User: The target is a zinc dependent phospholipase C family protein from Clostridium, possibly a single domain of it.

Target sequence: MIPGTHLIISKIINEYIFKTTNFKLDYSSFAYGNIRPDIDKRYIKLQHTYEESINNIISYSYKLMKAKLSLKDFSEGLGVICHFICDYFCLQHSASYWKKNKLEHGLYELELHTKLIKLTGNRTLNIRYKCKKEENIEILIMKLRKSYNDEPVSIMRDITYSIIAGIEVSRIIIYSSKIYEEQLKLLKKR

Starting nanobody, numbered sequentially along the chain: QVQLVESGGGLVQAGDSLRLSCAASGLSFSIYVMGWFRQAPGREREFVASIDDGGSTTYGTDSVKGRFAISRDNAKNTMYLQMNSLKPEDTAVYYCAAEPVVSSGGEYIYWGQGTQVTVSS

Here is the predicted structure of the unmutated complex.
């Protein structure tokens, strides 16, 4: 996905996370994390495909859960994870995608981005989805990728699965995090 | 390949009840809003009811609400429409459809072939 697509998706995920978890991210830091892998040379060398990066992303997710971080640092780290998770549900990042035609690749990414603009520009975006009770990120992603790969190729498939995967992974990380645990303790104290 | 197959249509008399089924293959219900549409001869296709993954329902008109009940069984990848107190104006081809849970609304991308419901007076 292009950086502009990641930014639109980051806004959608952030709004839905707040609605479903009552946990407010630092959006500026979360948005930056969602584009950082495309603009930071350290991440540009890491392939954004499932097969090449999933073990690194799972490891990073557990580090993020255990670490005592500021809201800004937590939100940025979560954004980086969401960037890779969303790319796992994008046709151009599929290991089975054989076409190396840059024009077709760019046109697909432009079509996907244009569709997202239409979905968000009219203020009628509706996400009618109830988060599952799955707490294992790897199991969740395997189930979603099985369904994704079984479904016919379409831009709406990529948009739907990338957003749902980003929301579900973010929910799991937030509920298991030290920063969320501390928020709960403060609420109970009142 | 995604397939939506309707069943349970037929000829009934006014006041009767009928239950439609929609069986899906090649997609997971968990990321789709499932819906029923109907089209009477010479009229535009109209929205009847929808149900999201969490079981929240929406109905197209007040005349349908209270008489029709939509439900889903995600384990069977099957959706249902229970139609009670049927009227001649309910005569139509009924279509099963699927819309991604992420949408601006009304973007149903998979459609069944339909099942005929005829209500005689």
């Amino acid at each position: 996905m292009i950086p502009g697509t990641h930014l639109i998706i980051s806004k959608i995920i952030n709004e839905y996370i707040f609605k479903t978890t009552n946990f407010k991210l630092d959006y500026s830091s979360f948005a930056y994390g969602n584009i950082r892998p495309d603009i930071d040379k350290r991440y540009i060398k890491l392939q954004h495909t499932y097969e090449e990066s999933i073990n690194n992303i799972i490891s990073y997710s557990y580090k993020l859960m255990k670490a005592k971080l500021s809201l800004k640092d937590f939100s940025e780290g979560l954004g980086v994870i969401c960037h890779f998770i969303c790319d796992y549900f994008c046709l151009q990042h599929s290991a089975s995608y054989w076409k190396k035609n840059k024009l077709e690749h760019g046109l697909y990414e432009l079509e996907l981005h244009t569709k997202l603009i239409k979905l968000t520009g009219n203020r009628t975006l509706n996400i009618r989805y109830k988060c599952k009770k799955e707490e294992n990120i790897e199991i969740l992603i395997m189930k979603l990728r099985k369904s994704y790969n079984d479904e016919p190729v379409s831009i709406m498939r990529d948009i739907t699965y990338s957003i749902i995967a980003g929301i579900e992974v973010s929910r799991i990380i937030i509920y298991s995090s030290k920063i969320y645990e501390e928020q709960l303790k403060l609420l109970k104290k009142r | 390949q995604v397939q939506l197959v309707e069943s349970g249509g037929g000829l009934v008399q006014a006041g009767d009840s009928l239950r439609l089924s929609c069986a899906a293959s090649g997609l997971s219900f968990s990321i789709y809003v499932m819906g029923w549409f109907r089209q009477a001869p010479g009229r535009e296709r109209e929205f009847v009811a929808s149900i999201d993954d969490g079981g929240s329902t929406t109905y197209g008109t007040d005349s349908v609400k209270g008489r029709f009940a939509i439900s889903r069984d995600n384990a069977k990848n099957t959706m249902y429409l229970q139609m009670n107190s049927l009227k001649p104006e309910d005569t139509a081809v009924y279509y099963c459809a699927a819309e991604p849970v992420v949408s601006s609304g009304g973007e149903y991308i998979y459609w069944g072939q339909g099942t005929q419901v005829t209500v005689s007076s």

Every structure and binding effect described here is a computed prediction rather than a measurement.

Evaluate how the swaps D52Y and V102I affect this nanobody.

Model: The candidate probably matches the starting design, which remains the reference. In the binder's CDR2, Asp52 only grazes the target's Arg128, whereas Tyr52 lies against Arg128 and Tyr129. In CDR3, Val102 sits among the target's Leu125, Thr160, Ile163 and Ile164, and the longer isoleucine also reaches Ile127. The extra contact brings no evident gain.

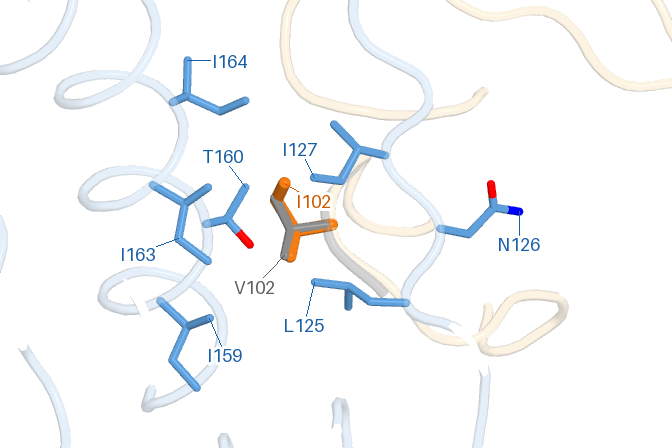
V102I near the target's Leu125, Ile127, Thr160, Ile163 and Ile164, with the old side chain gray, the new one orange and target residues blue. These views use one predicted model apiece and draw its polar contacts as dashes; the description keeps to bonds found in a majority of the models.

User: Would S30Y with E107Y help or hurt the interaction?

Model: Hurt, according to the prediction, so neither is kept. CDR1's Ser30 hardly meets the target, while Tyr30 rests against its Lys132 and Leu144 and forms a backbone hydrogen bond with Lys132. In CDR3, Glu107 brushes the target's Leu119, but Tyr107 finds no lasting partner. Contacts mostly increase, including at the binder's Ile31 and Asp53, so they don't explain the decline.

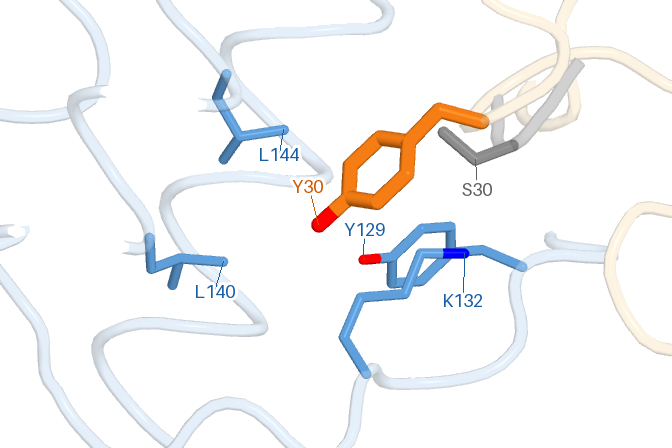
S30Y beside the target's Tyr129, Lys132 and Leu144.

User: With D52E and V102N, is binding tightened or loosened?

Model: Greatly loosened, by the look of the prediction, and the reference stands. No reliable binding arrangement emerges, so the new contacts are unknown. Glutamate preserves the charge at binder position 52, but asparagine puts a polar amide where Val102 meets a largely hydrophobic target patch. That seems the likelier problem, though this pair cannot establish it.

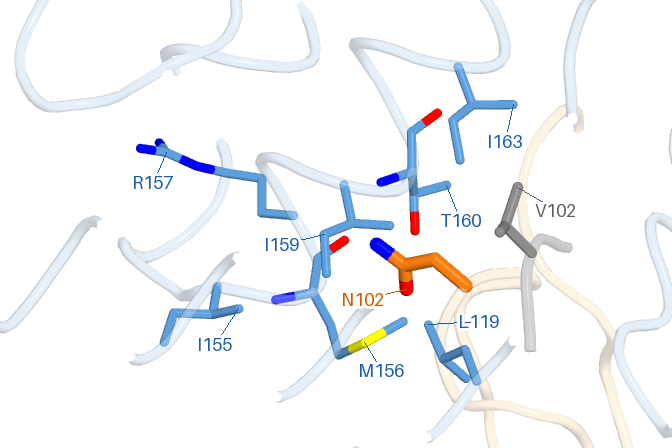
V102N laid onto the earlier design's pose, near the target's Met156, Ile159, Thr160 and Ile163.

User: Is binding diminished in the D52E, G105P variant?

Model: No; it is predicted to be enhanced, and this becomes the reference. The binder's Asp52 and Gly105 only skim the target's Arg128. Glu52 now leans against it, Pro105 in CDR3 contacts both Arg128 and the target's Asn126, and the binder's Ser104 gains a hydrogen bond to the target's Thr124. Proline may also steady the loop. Since Glu52 is tolerated here, Asn102 looks more responsible for the previous result.

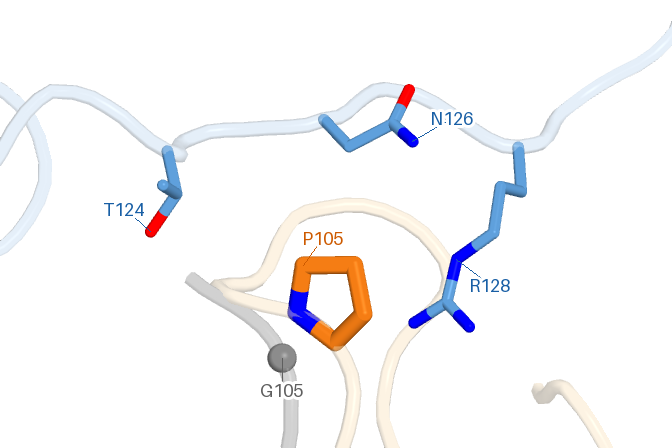
G105P beside the target's Thr124, Asn126 and Arg128.

User: Evaluate G26V with V33Y against the new reference.

Model: It probably underperforms the reference by a wide margin and is dropped. In CDR1, Val26 meets the target's Pro152, which glycine only approaches, and Tyr33 touches the target's Arg128 as Val33 does. However, the binder's Glu52 and Val101 lose their packing against Arg128, and its Pro100 leaves the target's Thr160. The bulky ring may crowd this central region, although losing a flexible glycine could also matter.

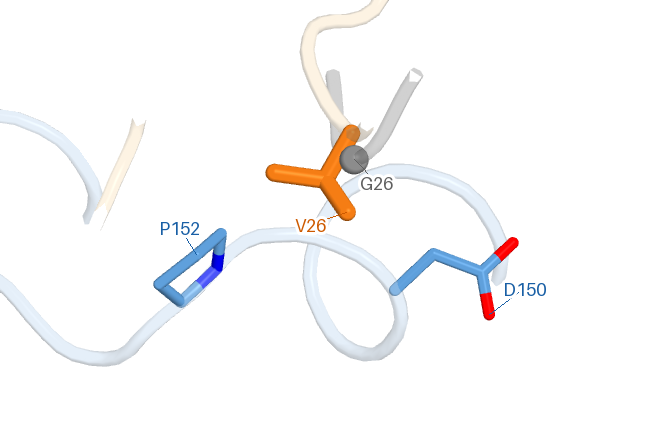
G26V next to the target's Asp150 and Pro152.

User: Would Y32R with Y110L help or hurt?

Model: Hurt badly, as modelled, so the reference is unchanged. CDR1's Tyr32 both lies against and hydrogen-bonds to the target's Glu151, while CDR3's Tyr110 is just within its reach. Arginine might seem a natural partner for glutamate, but with both tyrosines gone there is no dependable complex to inspect. Their ring shape may matter more than an added charge.

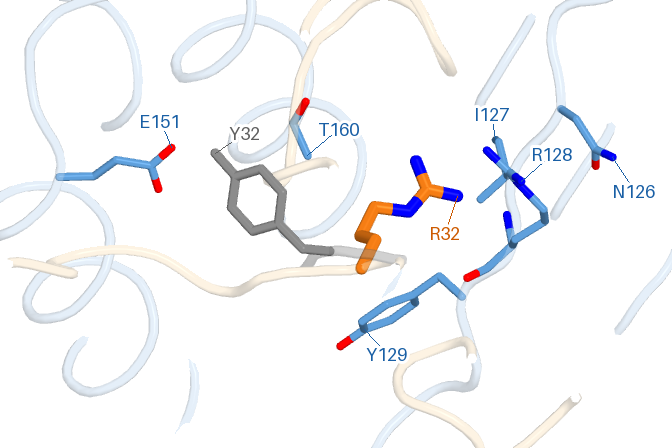
Y32R laid onto the earlier design's pose, with the target's Arg128, Tyr129, Glu151 and Thr160.

User: With V102I and Y110R, is binding tightened or loosened?

Model: Sharply loosened, the prediction suggests, and both swaps are discarded. The reference's Val102 nestles against the target's Ile127, Thr160, Ile163 and Ile164, but this candidate cannot be placed with confidence. Ile102 is tolerated in the first candidate, so suspicion falls on replacing the binder's Tyr110, despite its faint contact with the target's Glu151.

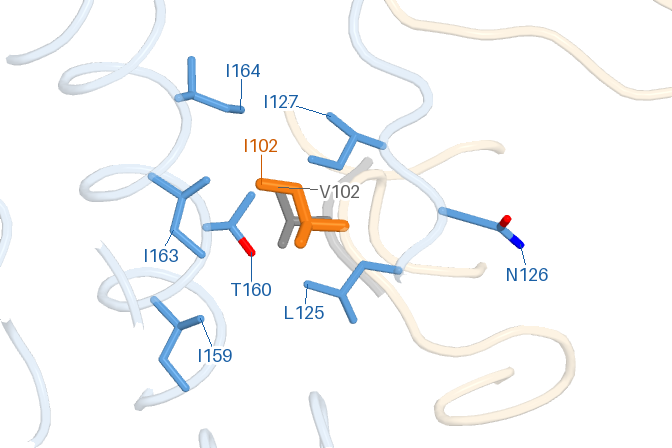
V102I with the target's Ile127, Thr160, Ile163 and Ile164.

User: Is binding diminished in the S103R, Y110H variant?

Model: Yes, predicted binding is greatly diminished, and the reference stays. CDR3's Ser103 pairs backbone to backbone with the target's Asn126 and hydrogen-bonds to its Arg128. An arginine here could crowd and repel Arg128, though the candidate's placement is too uncertain to tell. The binder's Tyr110 is again replaced, so it may be supporting the loop's shape.

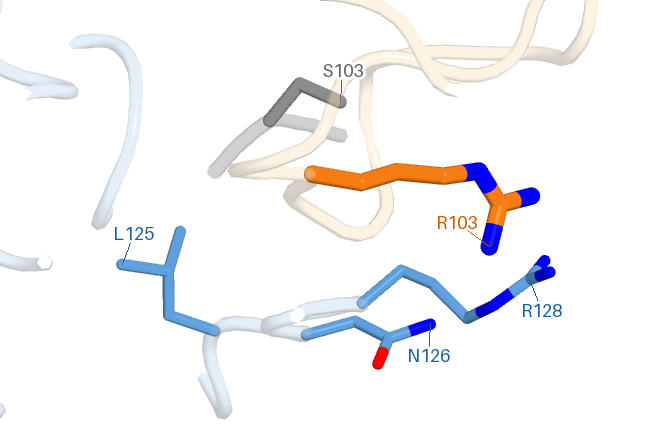
S103R near the target's Leu125, Asn126 and Arg128.

User: Evaluate how D53N and S104Q compare with the reference.

Model: This candidate probably outperforms the reference, and takes its place. CDR2's Asp53 forms a salt bridge with the target's Lys132. Asn53 gives that up to sit against the target's Tyr129 and Lys130 and hydrogen-bond to the Lys130 backbone, while the binder's Ser30 takes up a hydrogen bond with Lys132. In CDR3, Gln104 trades serine's bond with the target's Thr124 for one to the backbone of its Leu119.

There are costs: the binder's Val102 leaves the target's Ile164, and Ser103 loses its earlier bonds, now holding Arg128 through a backbone hydrogen bond. Amides can donate hydrogen bonds to exposed backbone carbonyls, which may explain the net gain, but neither swap can be credited alone.

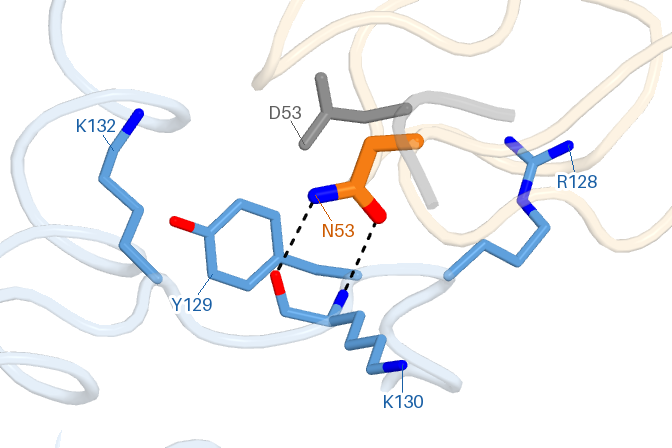
D53N with the target's Tyr129, Lys130 and Lys132.

User: Would Y32H with N53K help or hurt?

Model: Hurt, going by the prediction, so both are left behind. The binder's His32 keeps the hydrogen bond to the target's Glu151 but loses tyrosine's packing. Lys53 gives up asparagine's hold on the target's Tyr129 and Lys130, and the binder's Ser30 lets go of Lys132. A positive side chain plausibly sits poorly beside those two target lysines.

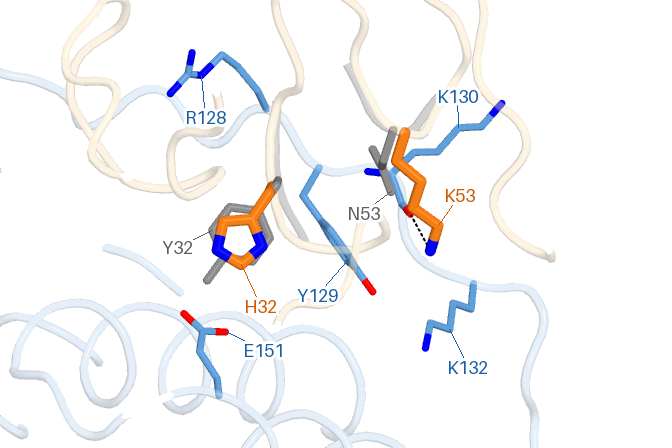
N53K and Y32H with the target's Tyr129, Lys130, Lys132 and Glu151.

User: With V33R and G54N, is binding tightened or loosened?

Model: Much loosened in the model, and the reference holds. CDR2's Asn54 reaches the target's Lys130 better than glycine does, but Arg33 replaces valine's nonpolar contact with a positive charge close to the target's Arg128. Although the binder's Glu52 gains a salt bridge to Arg128, its Val101 loses packing and Ser103 a backbone bond there, and Pro100 leaves the target's Met156. Repulsion may contribute, but Tyr33 also accompanies disruption here, suggesting that size matters too.

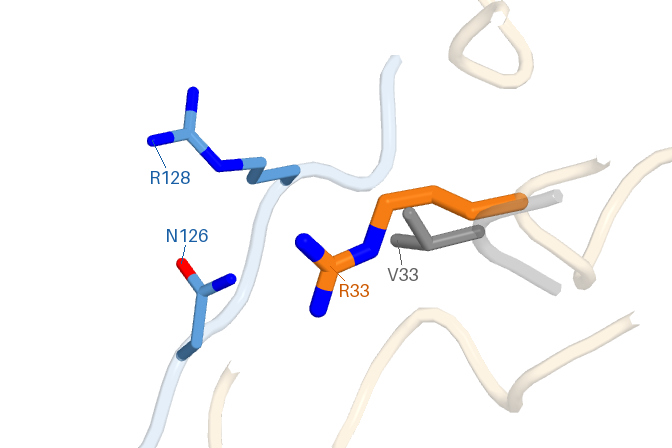
V33R beside the target's Asn126 and Arg128.

User: Is binding diminished in the S28G, I31L variant?

Model: No; it is expected to be enhanced, making this the reference. Both swaps lie in CDR1. Ser28 only skirts the target's Ser147 and Tyr161, whereas Gly28 hydrogen-bonds to Tyr161 through its backbone. Leu31 keeps isoleucine's contacts with the target's Thr160, Tyr161 and Ile164 and adds Leu144. Glycine may let the loop settle closer while leucine's differently branched shape fills the hydrophobic surface better.

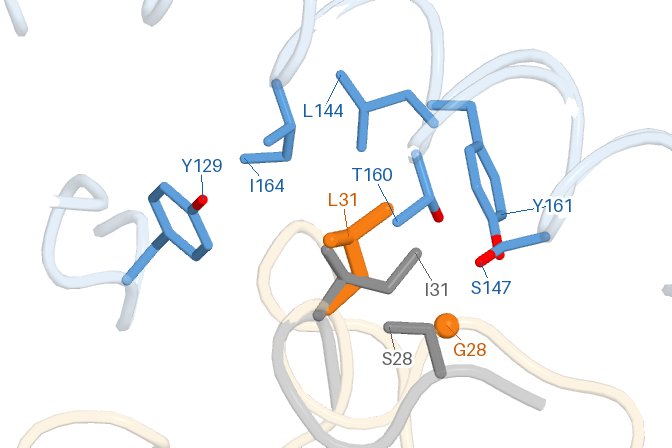
I31L and S28G with the target's Leu144, Ser147, Thr160, Tyr161 and Ile164.

User: Evaluate L31G with Y110F against that reference.

Model: It probably underperforms the reference and is set aside. Without a side chain, the binder's Gly31 loses the target's Leu144 and Tyr161 and scarcely reaches Thr160 and Ile164. The binder's Tyr110 hydrogen-bonds to the target's Glu151 in the current reference, whereas Phe110, lacking the hydroxyl, makes no stable contact. Either loss could account for the drop.

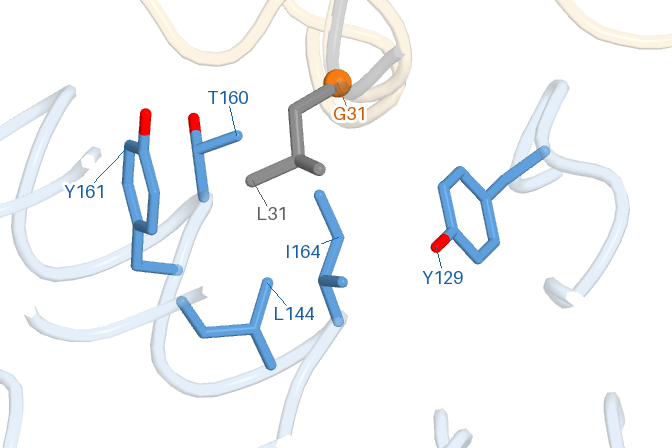
L31G with the target's Leu144, Thr160, Tyr161 and Ile164.

User: Would G26K with V102N help or hurt?

Model: Hurt, by the computed result, so the reference remains. Like glycine, the binder's Lys26 stays at the fringe of the target's Asp150, Glu151 and Pro152, forming no salt bridge. Asn102 keeps valine's contact with the target's Thr160 and adds a hydrogen bond, but loses Ile163, and the binder's Pro100 slips off Thr160. As with the earlier Asn102 candidate, a polar group seems a poor substitute on this hydrophobic patch.

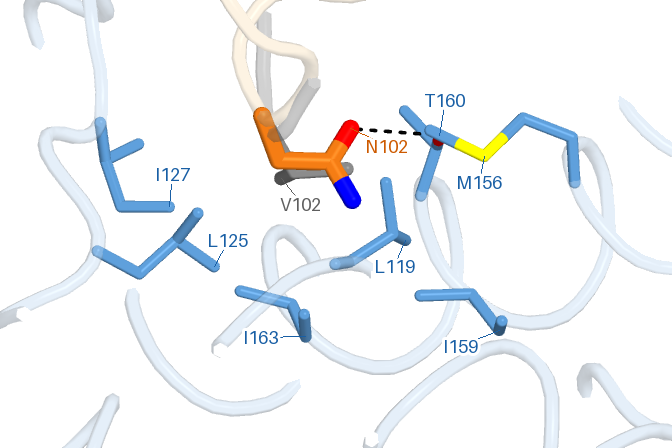
V102N with the target's Ile159, Thr160 and Ile163.

User: With L27F and P105T, is binding tightened or loosened?

Model: Seemingly neither, in the prediction, so the swaps are not adopted. CDR1's Phe27 lies against the target's Glu151 as leucine does, and the binder's Gly28 gains a backbone hydrogen bond to that glutamate. Meanwhile Thr105 largely gives up proline's contact with the target's Arg128, and Gln104 loses its bond to the target's Leu119. The gains and losses may cancel.

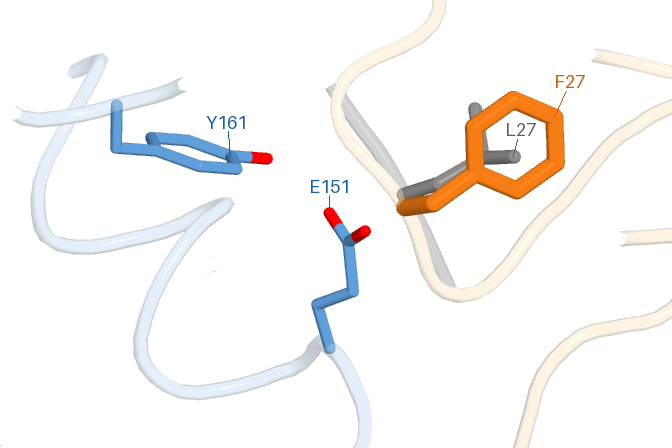
L27F beside the target's Glu151 and Tyr161.

User: Which design is best overall, and what does this target want?

Model: The best carries S28G, I31L, D52E, D53N, S104Q and G105P. It is predicted to bind far better than the start, with a confidently modelled interface.

Final sequence: QVQLVESGGGLVQAGDSLRLSCAASGLGFSLYVMGWFRQAPGREREFVASIENGGSTTYGTDSVKGRFAISRDNAKNTMYLQMNSLKPEDTAVYYCAAEPVVSQPGEYIYWGQGTQVTVSS

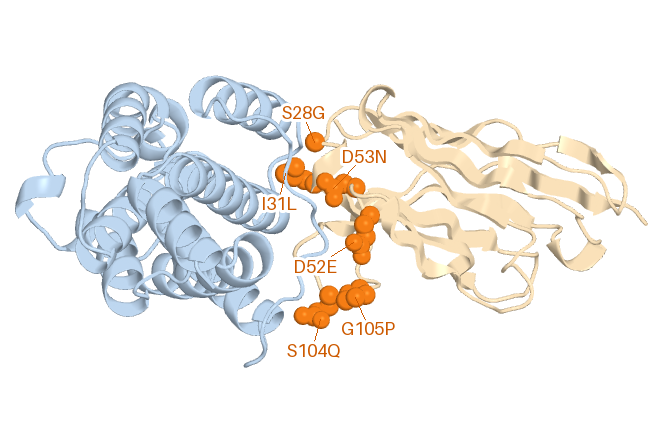
The whole final complex, with the target pale blue, the binder pale orange and side chains that differ from the start as orange spheres.

The predictions favor a close fit around the target's Arg128. The binder's Glu99 supplies a salt bridge, Val101 and Ser103 provide backbone hydrogen bonds, and Val33, Glu52 and Pro105 lie against it.

On the target's helical surface, they favor nonpolar binder side chains: Leu31 against Leu144, Thr160, Tyr161 and Ile164, Pro100 against Met156, and valine or perhaps isoleucine at position 102 against Thr160 and Ile163. Around the edges, they favor the binder's Asn53 and Gln104 bonding to target backbone, Gly28 beside the target's Tyr161, and Tyr32 and Tyr110 facing its Glu151.

They disfavor bulk at binder position 33, positive charges near the target's Arg128, Lys130 and Lys132, a polar residue at binder position 102, removing the side chain at 31, and replacing Tyr32 or Tyr110. Because the swaps all come in pairs, these preferences at individual positions remain inferences.